Redesigning a Minibinder Against a Bacterial Superoxide Dismutase, Replacement by Replacement

The target is superoxide dismutase [Cu-Zn] from a Deltaproteobacteria bacterium, possibly one domain of it: MHRMIIIAMLALPIAACSRGNEVAVATLQPKSGAQVTGTVTFTQKGDRVEVVANVKNLTPGKHGIHVHEKGDCSASDASSAGGHFAPGGGQHAGPTDPKRHAGDLGNLEAGADGSATLTTTTDMLHVGSGDHDVIGRAIIIHGDPDDLATQPSGNSGGRIACGVIEKKVD
The binder is a 72-residue minibinder, and the starting design is: QQEGETEEERRERRRRQAREFMEKMPEDFPKYPDYYMEMYLDFLNSPDLSEEDKKELKESYEARLALYLLSA

The predicted pose of the binder on its target:
């Protein structure tokens, strides 16, 4: 009597679990003697990140805004945050230039009342995983405009606000 | 800070910022070498500093970098 052994192939379901939209928030601390405060929110939306900034007490005009590599805002001039976040390398450039640093977000525009809002998306950041993850990094607002060209930081001047980018907990 | 500022006022402010940067560098460079490298390069490449200012900045930075590398 020959009994064939039927090996049942258990197909484990490959759950392509895309996590829900990951959110991270930075609360801006004033730096370098400025009075700048606000929030910057990073929301994972598919393969892109939406960045929403709401900032107060800026001098009117343009102010560079960048992700920096170290989530450490402890120094009074935010020097503890290190340089621009550039996990894939690149060069300093505008926020739509494909050769830019991952952290290159261009400028805020402050009105006469010192308030600025920004809503933008980027394909070079991620929230929650990977080498481009913003969690544990810092967001920095600069005193001068980002000229979108000068290496390595756009001649943006001093650091006038810094916030550690932390995972938002529901 | 820059709105209403003349070009001469901006250059003087940026020169003052570069002097403050050089003054902090001896104490703080070992703590934040990436910051000092990034800021140095931005100043060096800035249209707001004269070539004389950039020469002084370069000499100051290179001296501190050399000491840092020897002590690391």
């Amino acid at each position: 009597m020959h009994r064939m052994i039927i090996i049942a192939m258990l197909a484990l379901p490959i759950a392509a679990c895309s996590r829900g939209n990951e959110v991270a928030v930075a609360t801006l601390q004033p730096k370098s003697g400025a009075q700048v405060t606000g929030t910057v929110t990073f929301t994972q939306k598919g393969d892109r990140v939406e960045v929403v900034a709401n900032v107060k007490n800026l001098t009117p005009g343009k102010h560079g805004i960048h992700v920096h590599e170290k989530g450490d805002c402890s120094a009074s001039d935010a020097s503890s945050a290190g340089g621009h976040f550039a996990p894939g390398g690149g060069q300093h450039a505008g926020p739509t230039d494909p050769k830019r640093h991952a952290g290159d977000l261009g400028n805020l525009e402050a009105g006469a009342d010192g308030s600025a809002t920004l809503t933008t998306t980027t394909d070079m950041l991620h929230v929650g995983s990977g080498d481009h993850d913003v969690i544990g990094r810092a967001i920095i607002i600069h005193g001068d405009p980002d000229d979108l060209a000068t290496q390595p930081s756009g001649n943006s001047g001093g650091r006038i606000a810094c916030g550690v980018i932390e995972k938002k907990v529901d | 800070q820059q709105e209403g500022e003349t070009e001469e006022e901006r250059r003087e402010r940026r020169r003052r910022q570069a002097r403050e940067f050089m003054e902090k560098m001896p104490e703080d460079f070992p703590k934040y070498p990436d910051y000092y490298m990034e800021m140095y390069l931005d100043f060096l490449n800035s249209p707001d500093l004269s070539e004389e200012d950039k020469k002084e900045l370069k000499e100051s930075y290179e001296a501190r970098l050399a000491l840092y590398l020897l002590s690391a």

Superoxide dismutases convert superoxide into oxygen and hydrogen peroxide. The site on this one is built mostly from loops. One stretch runs from target Gly143 to Arg159 and includes Asp144, Pro152, Ser153 and Asn155. Around it lie target Thr59 to His63, His68 to Lys70, and a patch with Ala75, Asp77, Ser79 and Ser80. In the starting design, binder Arg13 and Arg14 on the first helix form salt bridges with target Asp144. Binder Tyr32 packs on Ala75, Ser79 and Ser80. On the second helix, binder Glu38 pairs with target Arg159, and Asp42 meets Pro152 and Ser153.

Structures and outcomes here are all computed; no experiment has tested any of them. Each mutant is compared with the running best, which changes only when a mutant is predicted to beat it.

Q: Which direction does binding move with Tyr32 to Asn, in the loop before the binder's second helix?
A: Downward, by prediction, so the starting design stays the running best. Tyr32 packs on target Ala75, Ser79 and Ser80. Asn32 gains a hydrogen bond to Ser79 but packs on that residue alone. The likely reason is that a small polar side chain covers less of this patch than a large aromatic one.

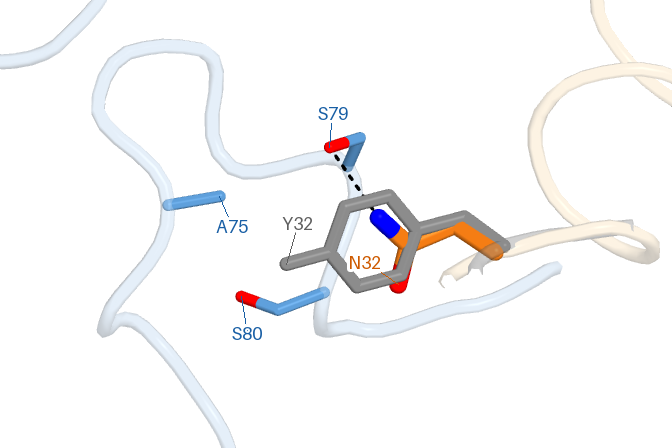
Tyr32 to Asn, old side chain gray and new one orange, with target Ala75, Ser79 and Ser80 in blue. Dashes in these pictures mark polar contacts in a single prediction; only those that persist from model to model count as bonds in the text.

Q: Would you expect Asp42 to Glu, on the second helix, to destabilise the binder–target complex?
A: No, the complex is likely stabilised, and this mutant becomes the running best. Asp42 packs on target Pro152 and Ser153 and hydrogen-bonds to the backbone of Ser153. Glu42 keeps all of that, and adds packing on Asn155 and hydrogen bonds to the backbones of Asn155 and Ser156. The longer side chain, with the same charge, probably reaches more of the loop.

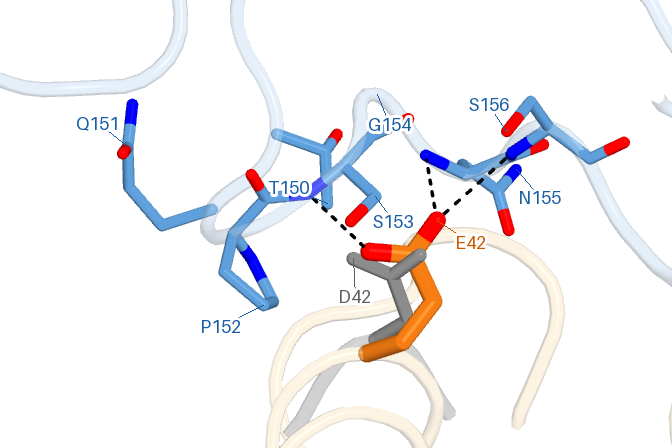
Asp42 to Glu, with target residues Thr150 to Ser156.

Q: I need a binder at least as good as the running best. Does the Tyr35 to His mutant, changed on the second helix, clear that bar?
A: No, it is predicted to fall far short, and the running best stands. Tyr35 packs on target Ser79 and Arg159. His35 still does, and even gains a hydrogen bond to Arg159, while binder Glu38 loses its packing on target His84. Those contacts do not fully explain so large a drop.

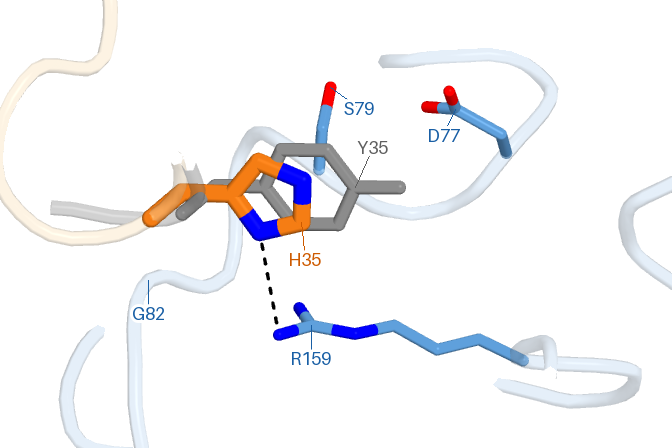
Tyr35 to His, with target Asp77, Ser79, Gly82 and Arg159.

Q: Good or bad for binding: Arg14 to His, on the first helix?
A: Bad, and by a wide margin in the prediction; the running best is unchanged. Arg14 has a salt bridge with target Asp144 and hydrogen bonds to both the side chain and the backbone of Asn155. His14 keeps only a hydrogen bond to Asp144. Histidine is shorter and often uncharged, which may be why it cannot serve both residues.

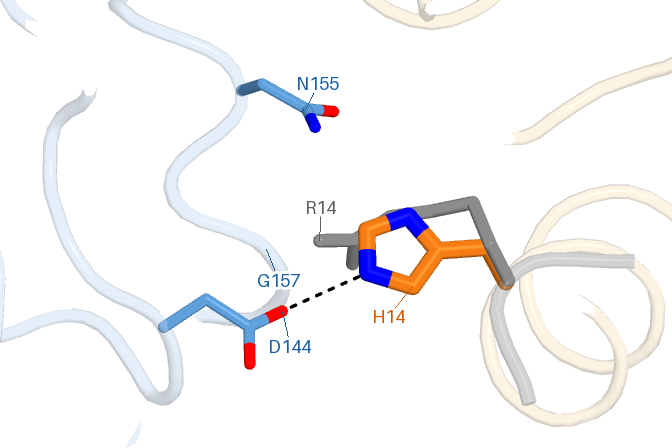
Arg14 to His, with target Asp144, Asn155 and Gly157.

Q: Does the Asp48 to Thr mutant, altered in the loop after the second helix, retain less affinity for the target than the running best?
A: Yes, it is predicted to retain far less, so it is set aside. Asp48 hydrogen-bonds to target Asn155, and Thr48 holds no lasting contact with the target. Nearby, binder Glu38 no longer packs on His84, nor Glu42 on Pro152. Losing the acidic group probably costs the link to Asn155.

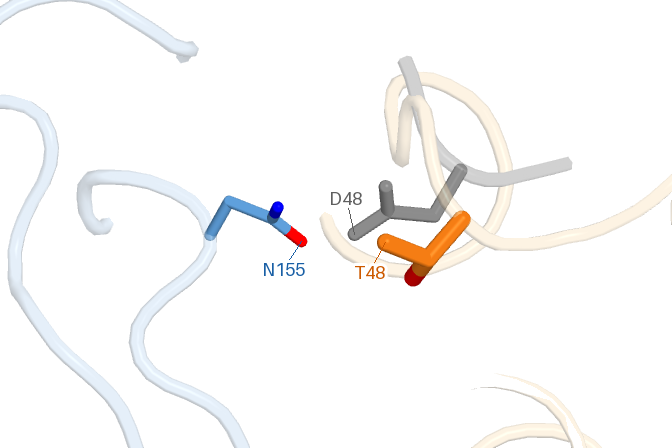
Asp48 to Thr, with target Asn155.

Q: Would the binder bind better or worse after Tyr32 to Ile?
A: Much worse, according to the model, and the running best stays. Of the three residues Tyr32 packs on, target Ala75, Ser79 and Ser80, Ile32 keeps only Ser79. Isoleucine is greasy but smaller and not aromatic, so size and aromatic character seem to matter here more than greasiness alone.

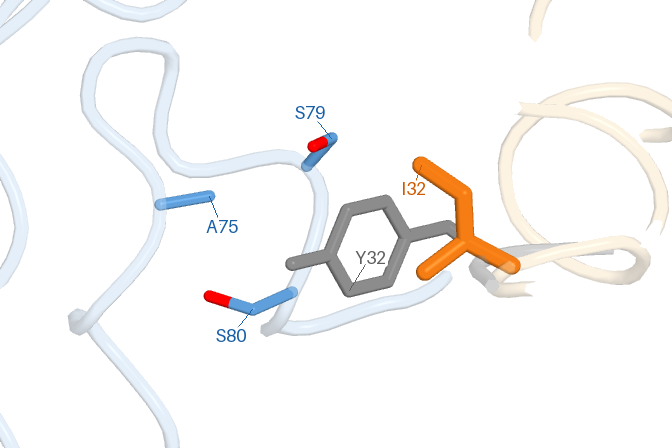
Tyr32 to Ile, with target Ala75, Ser79 and Ser80.

Q: Which direction does binding move with Arg14 to Thr?
A: Sharply downward, by prediction, and the mutant is not carried forward. Thr14 makes no lasting contact, so the salt bridge with target Asp144 and the hydrogen bonds to Asn155 all go. Binder Ser46 also loses its hydrogen bond to Asn155. A short, uncharged side chain plausibly cannot replace arginine's reach and charge.

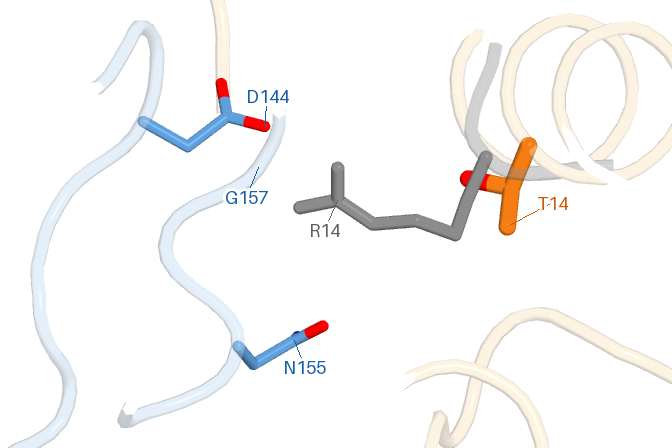
Arg14 to Thr, with target Asp144, Asn155 and Gly157.

Q: Would you expect four replacements together, Arg13 to Asn, Arg14 to Ile, Glu38 to Arg and Ser46 to Asn, to destabilise the complex?
A: Yes, it is likely destabilised severely, and the running best remains. The model does not settle on a trustworthy pose, so the new contacts cannot be read. At risk are the salt bridges of Arg13 and Arg14 with target Asp144, that of Glu38 with target Arg159, and Ser46's hydrogen bond to Asn155. Arg38 would set positive charge against Arg159, a plausible problem, but the four effects cannot be separated.

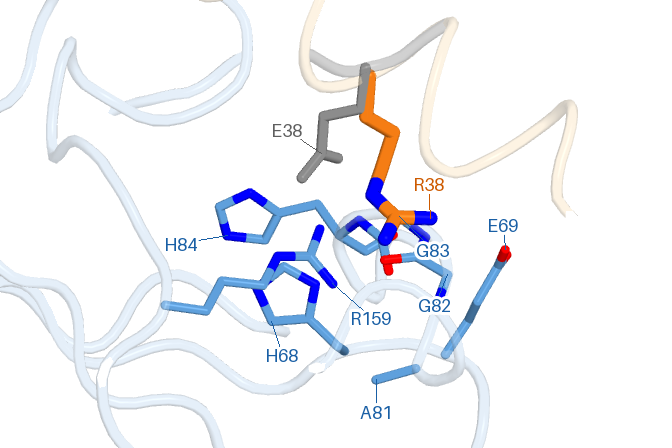
Glu38 to Arg, laid onto the earlier design's pose, with target His68, Glu69, Ala81 to His84 and Arg159.

Q: I need a binder at least as good as the running best. Does the mutant with Gln1 to Glu, Asp34 to Pro, Tyr35 to Phe and Glu42 to Arg clear that bar?
A: No, it is predicted to fall far short, and nothing is carried forward. Again no pose is reliable enough to interpret. In the running best, Gln1 contacts target Lys62, His63, Gly143, Asp144 and Pro145, Asp34 pairs with Lys70, Tyr35 packs on Ser79 and Arg159, and Glu42 holds the loop at Ser153 to Ser156. Proline can disrupt a helix, which may contribute, but no single replacement can be blamed.

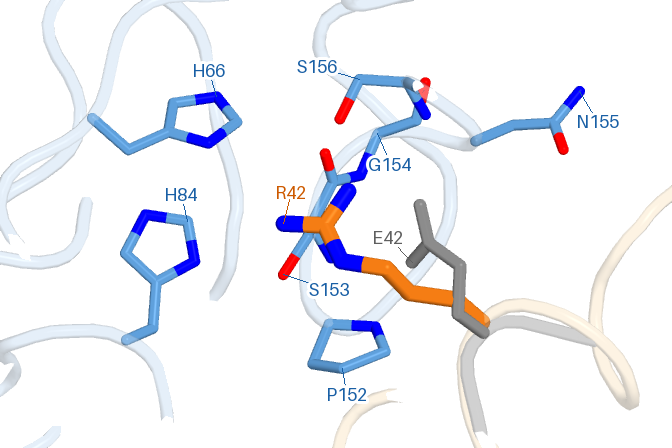
Glu42 to Arg, laid onto the earlier design's pose, with target His66, His84 and Pro152 to Ser156.

Q: Good or bad for binding: Gln1 to Asn, Tyr35 to Lys, Asn45 to Tyr and Asp48 to Gly, all at once?
A: Bad, with a large predicted loss; the running best holds. The pose is too uncertain to show what the new side chains do. The old ones include Asn45, which hydrogen-bonds to the backbone of target Gln151, and Asp48, which hydrogen-bonds to Asn155. Lys35 would bring positive charge near target Arg159, a possible cost among several that cannot be told apart.

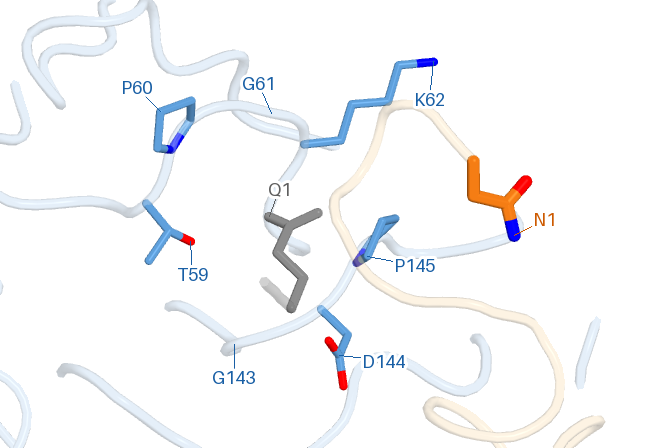
Gln1 to Asn, laid onto the earlier design's pose, with target Thr59 to Lys62 and Gly143 to Pro145.

Q: Does the mutant with Gln1 to His, Arg10 to Lys, Leu41 to Phe and Asp48 to Thr retain less affinity for the target than the running best?
A: Yes, far less by prediction, so it is dropped. His1 loses every contact Gln1 made, and Thr48 loses the hydrogen bond to target Asn155. Phe41 still packs on Pro152, and Lys10 only grazes Asp144. Asp48 to Thr was also predicted to be harmful alone, so it may contribute here, though the shares remain unknown.

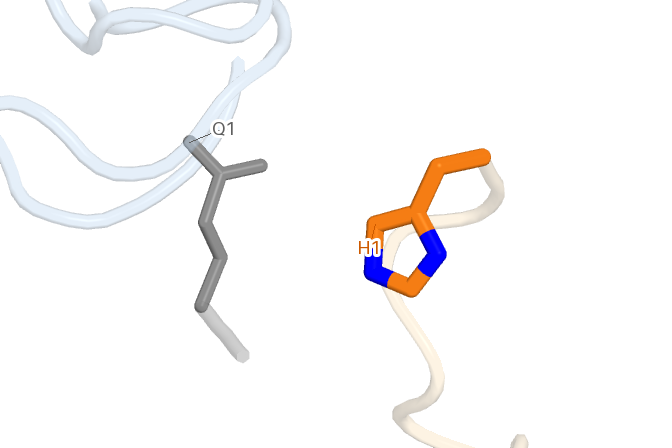
Gln1 to His, with the old binder laid onto the new pose; no target residue is close enough to be drawn.

Q: Would the binder bind better or worse after Asn45 to Lys, near the end of the second helix?
A: Much worse, the model suggests, and the running best stays. Asn45 hydrogen-bonds to the backbone of target Gln151. With Lys45 the pose is not dependable, so no replacement contact can be claimed. A longer, charged side chain may simply suit this spot poorly.

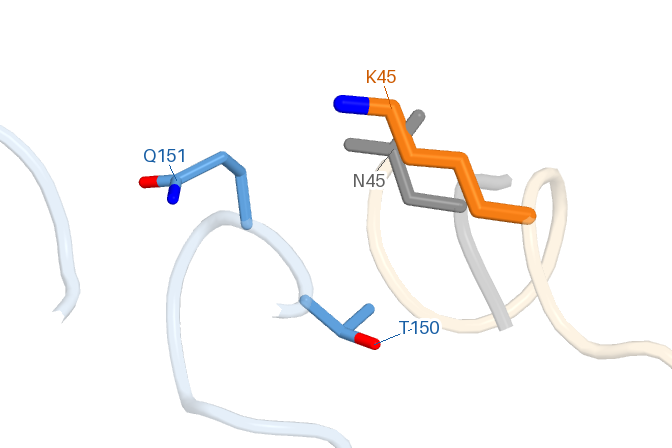
Asn45 to Lys, with target Thr150 and Gln151.

Q: Which direction does binding move with Leu41 to Glu, on the second helix?
A: Upward, by prediction, and this mutant becomes the running best, now carrying Glu41 beside Glu42. Leu41 packs on target Pro152, and so does Glu41. The listed contact is the same before and after, so it does not explain the gain.

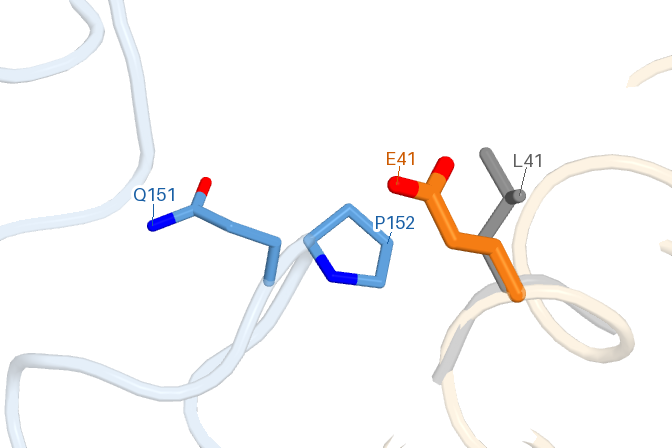
Leu41 to Glu, with target Gln151 and Pro152.

Q: Would you expect Gln2 to Glu, Glu23 to Lys, Phe43 to Tyr and Ser60 to Thr, made together, to destabilise the complex?
A: No, it is likely stabilised, and all four are carried forward in the new running best. None of these positions has a lasting target contact before or after. Elsewhere, binder Arg10 gains packing and a salt bridge with target Asp144, while binder Glu5 comes near that same acidic residue and Pro47 stops packing on Asn155. The new salt bridge may help, but which replacement matters is unknown.

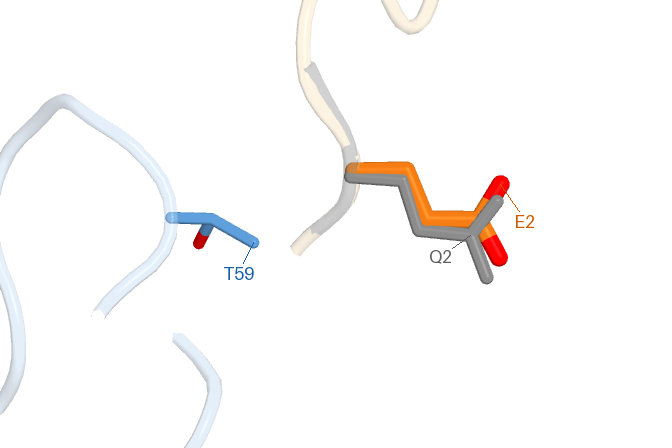
Gln2 to Glu, with target Thr59.

Q: I need a binder at least as good as the running best. Does the Arg14 to Gln mutant clear that bar?
A: No, it falls far short in the prediction, and the running best is kept. Gln14 hydrogen-bonds to target Asp144 but loses the salt bridge and both links to Asn155. A polar side chain without the positive charge appears not to be enough.

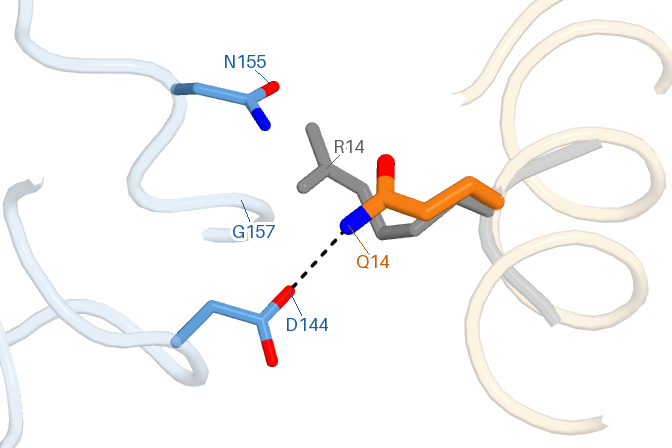
Arg14 to Gln, with target Asp144, Asn155 and Gly157.

Q: Good or bad for binding: Arg14 to His, now tried in the improved background?
A: Bad, again by a large predicted margin, so Arg14 stays. His14 once more keeps only a hydrogen bond to target Asp144. This time binder Arg10 also stops packing on Asp144, and Glu3 on Pro60. The likely reason is unchanged: histidine replaces only part of what arginine does.

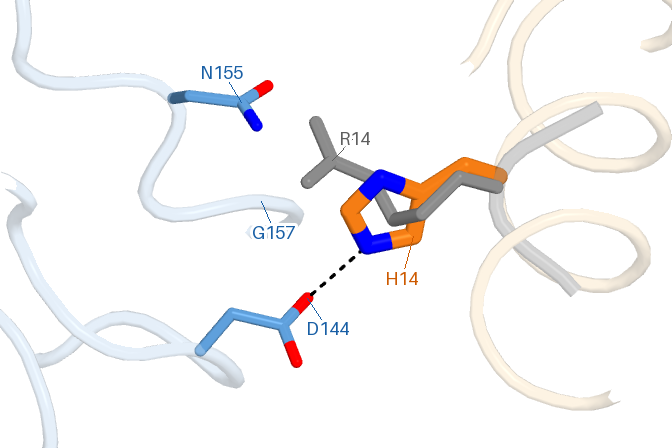
Arg14 to His in the later background, with target Asp144, Asn155 and Gly157.

Q: Does the Glu38 to Tyr mutant, changed in the middle of the second helix, retain less affinity for the target than the running best?
A: Yes, it is predicted to retain less, and it is not adopted. Tyr38 still packs on target Gly83, His84 and Pro152, adds Ser153, and hydrogen-bonds to the backbones of His84 and Pro152. What disappears is Glu38's salt bridge with Arg159 and its hydrogen bond to Ser153. Tyrosine is neutral, so the lost charge pairing probably outweighs the extra packing.

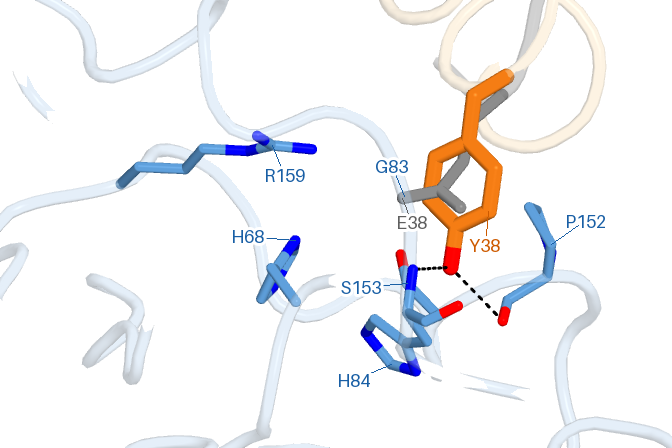
Glu38 to Tyr, with target His68, Gly83, His84, Pro152, Ser153 and Arg159.

The overall best is therefore the running best that carries Glu2, Lys23, Glu41, Glu42, Tyr43 and Thr60, predicted to bind far better than the starting design: QEEGETEEERRERRRRQAREFMKKMPEDFPKYPDYYMEMYEEYLNSPDLSEEDKKELKETYEARLALYLLSA

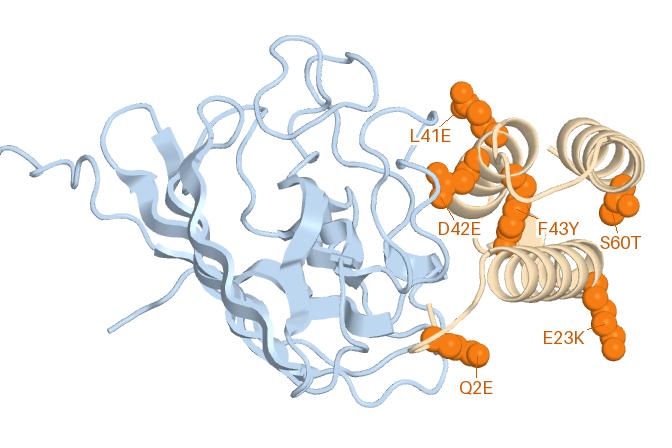
The whole final complex, target pale blue and binder pale orange, with the side chains that differ from the start as orange spheres.

What does this target want from a binder? The predictions favor a positive first helix facing target Asp144. Arginine at binder position 14 is the clearest case: histidine, threonine and glutamine all lose its links to Asn155 and are all predicted to be much worse. Arg10 and Arg13 also pair with Asp144, though neither has been tested alone.

On the second helix, the predictions favor acidic side chains. Glu38 pairs with target Arg159, and tyrosine there is predicted to be worse despite good packing. Glu42 is favored over the shorter aspartate, apparently because it reaches more of the loop from Ser153 to Ser156. Glu41 is favored over leucine, for reasons the contacts do not show.

Binder position 32 calls for a large aromatic side chain over target Ala75, Ser79 and Ser80; asparagine and isoleucine both cover less. Tyr35 is best kept, since histidine is predicted to be much worse, although the cause is unclear. Asn45 and Asp48 also look worth keeping for their hydrogen bonds to target Gln151 and Asn155. Gln1 makes many contacts, but it has been changed only alongside other residues, so its own weight is uncertain.

What to avoid, on these predictions, is trading away charge at Arg14 or Glu38, shrinking Tyr32, or replacing several contact residues at once. Changes away from the interface can still accompany a predicted gain, as the set of four did, but they do not reveal which one is responsible.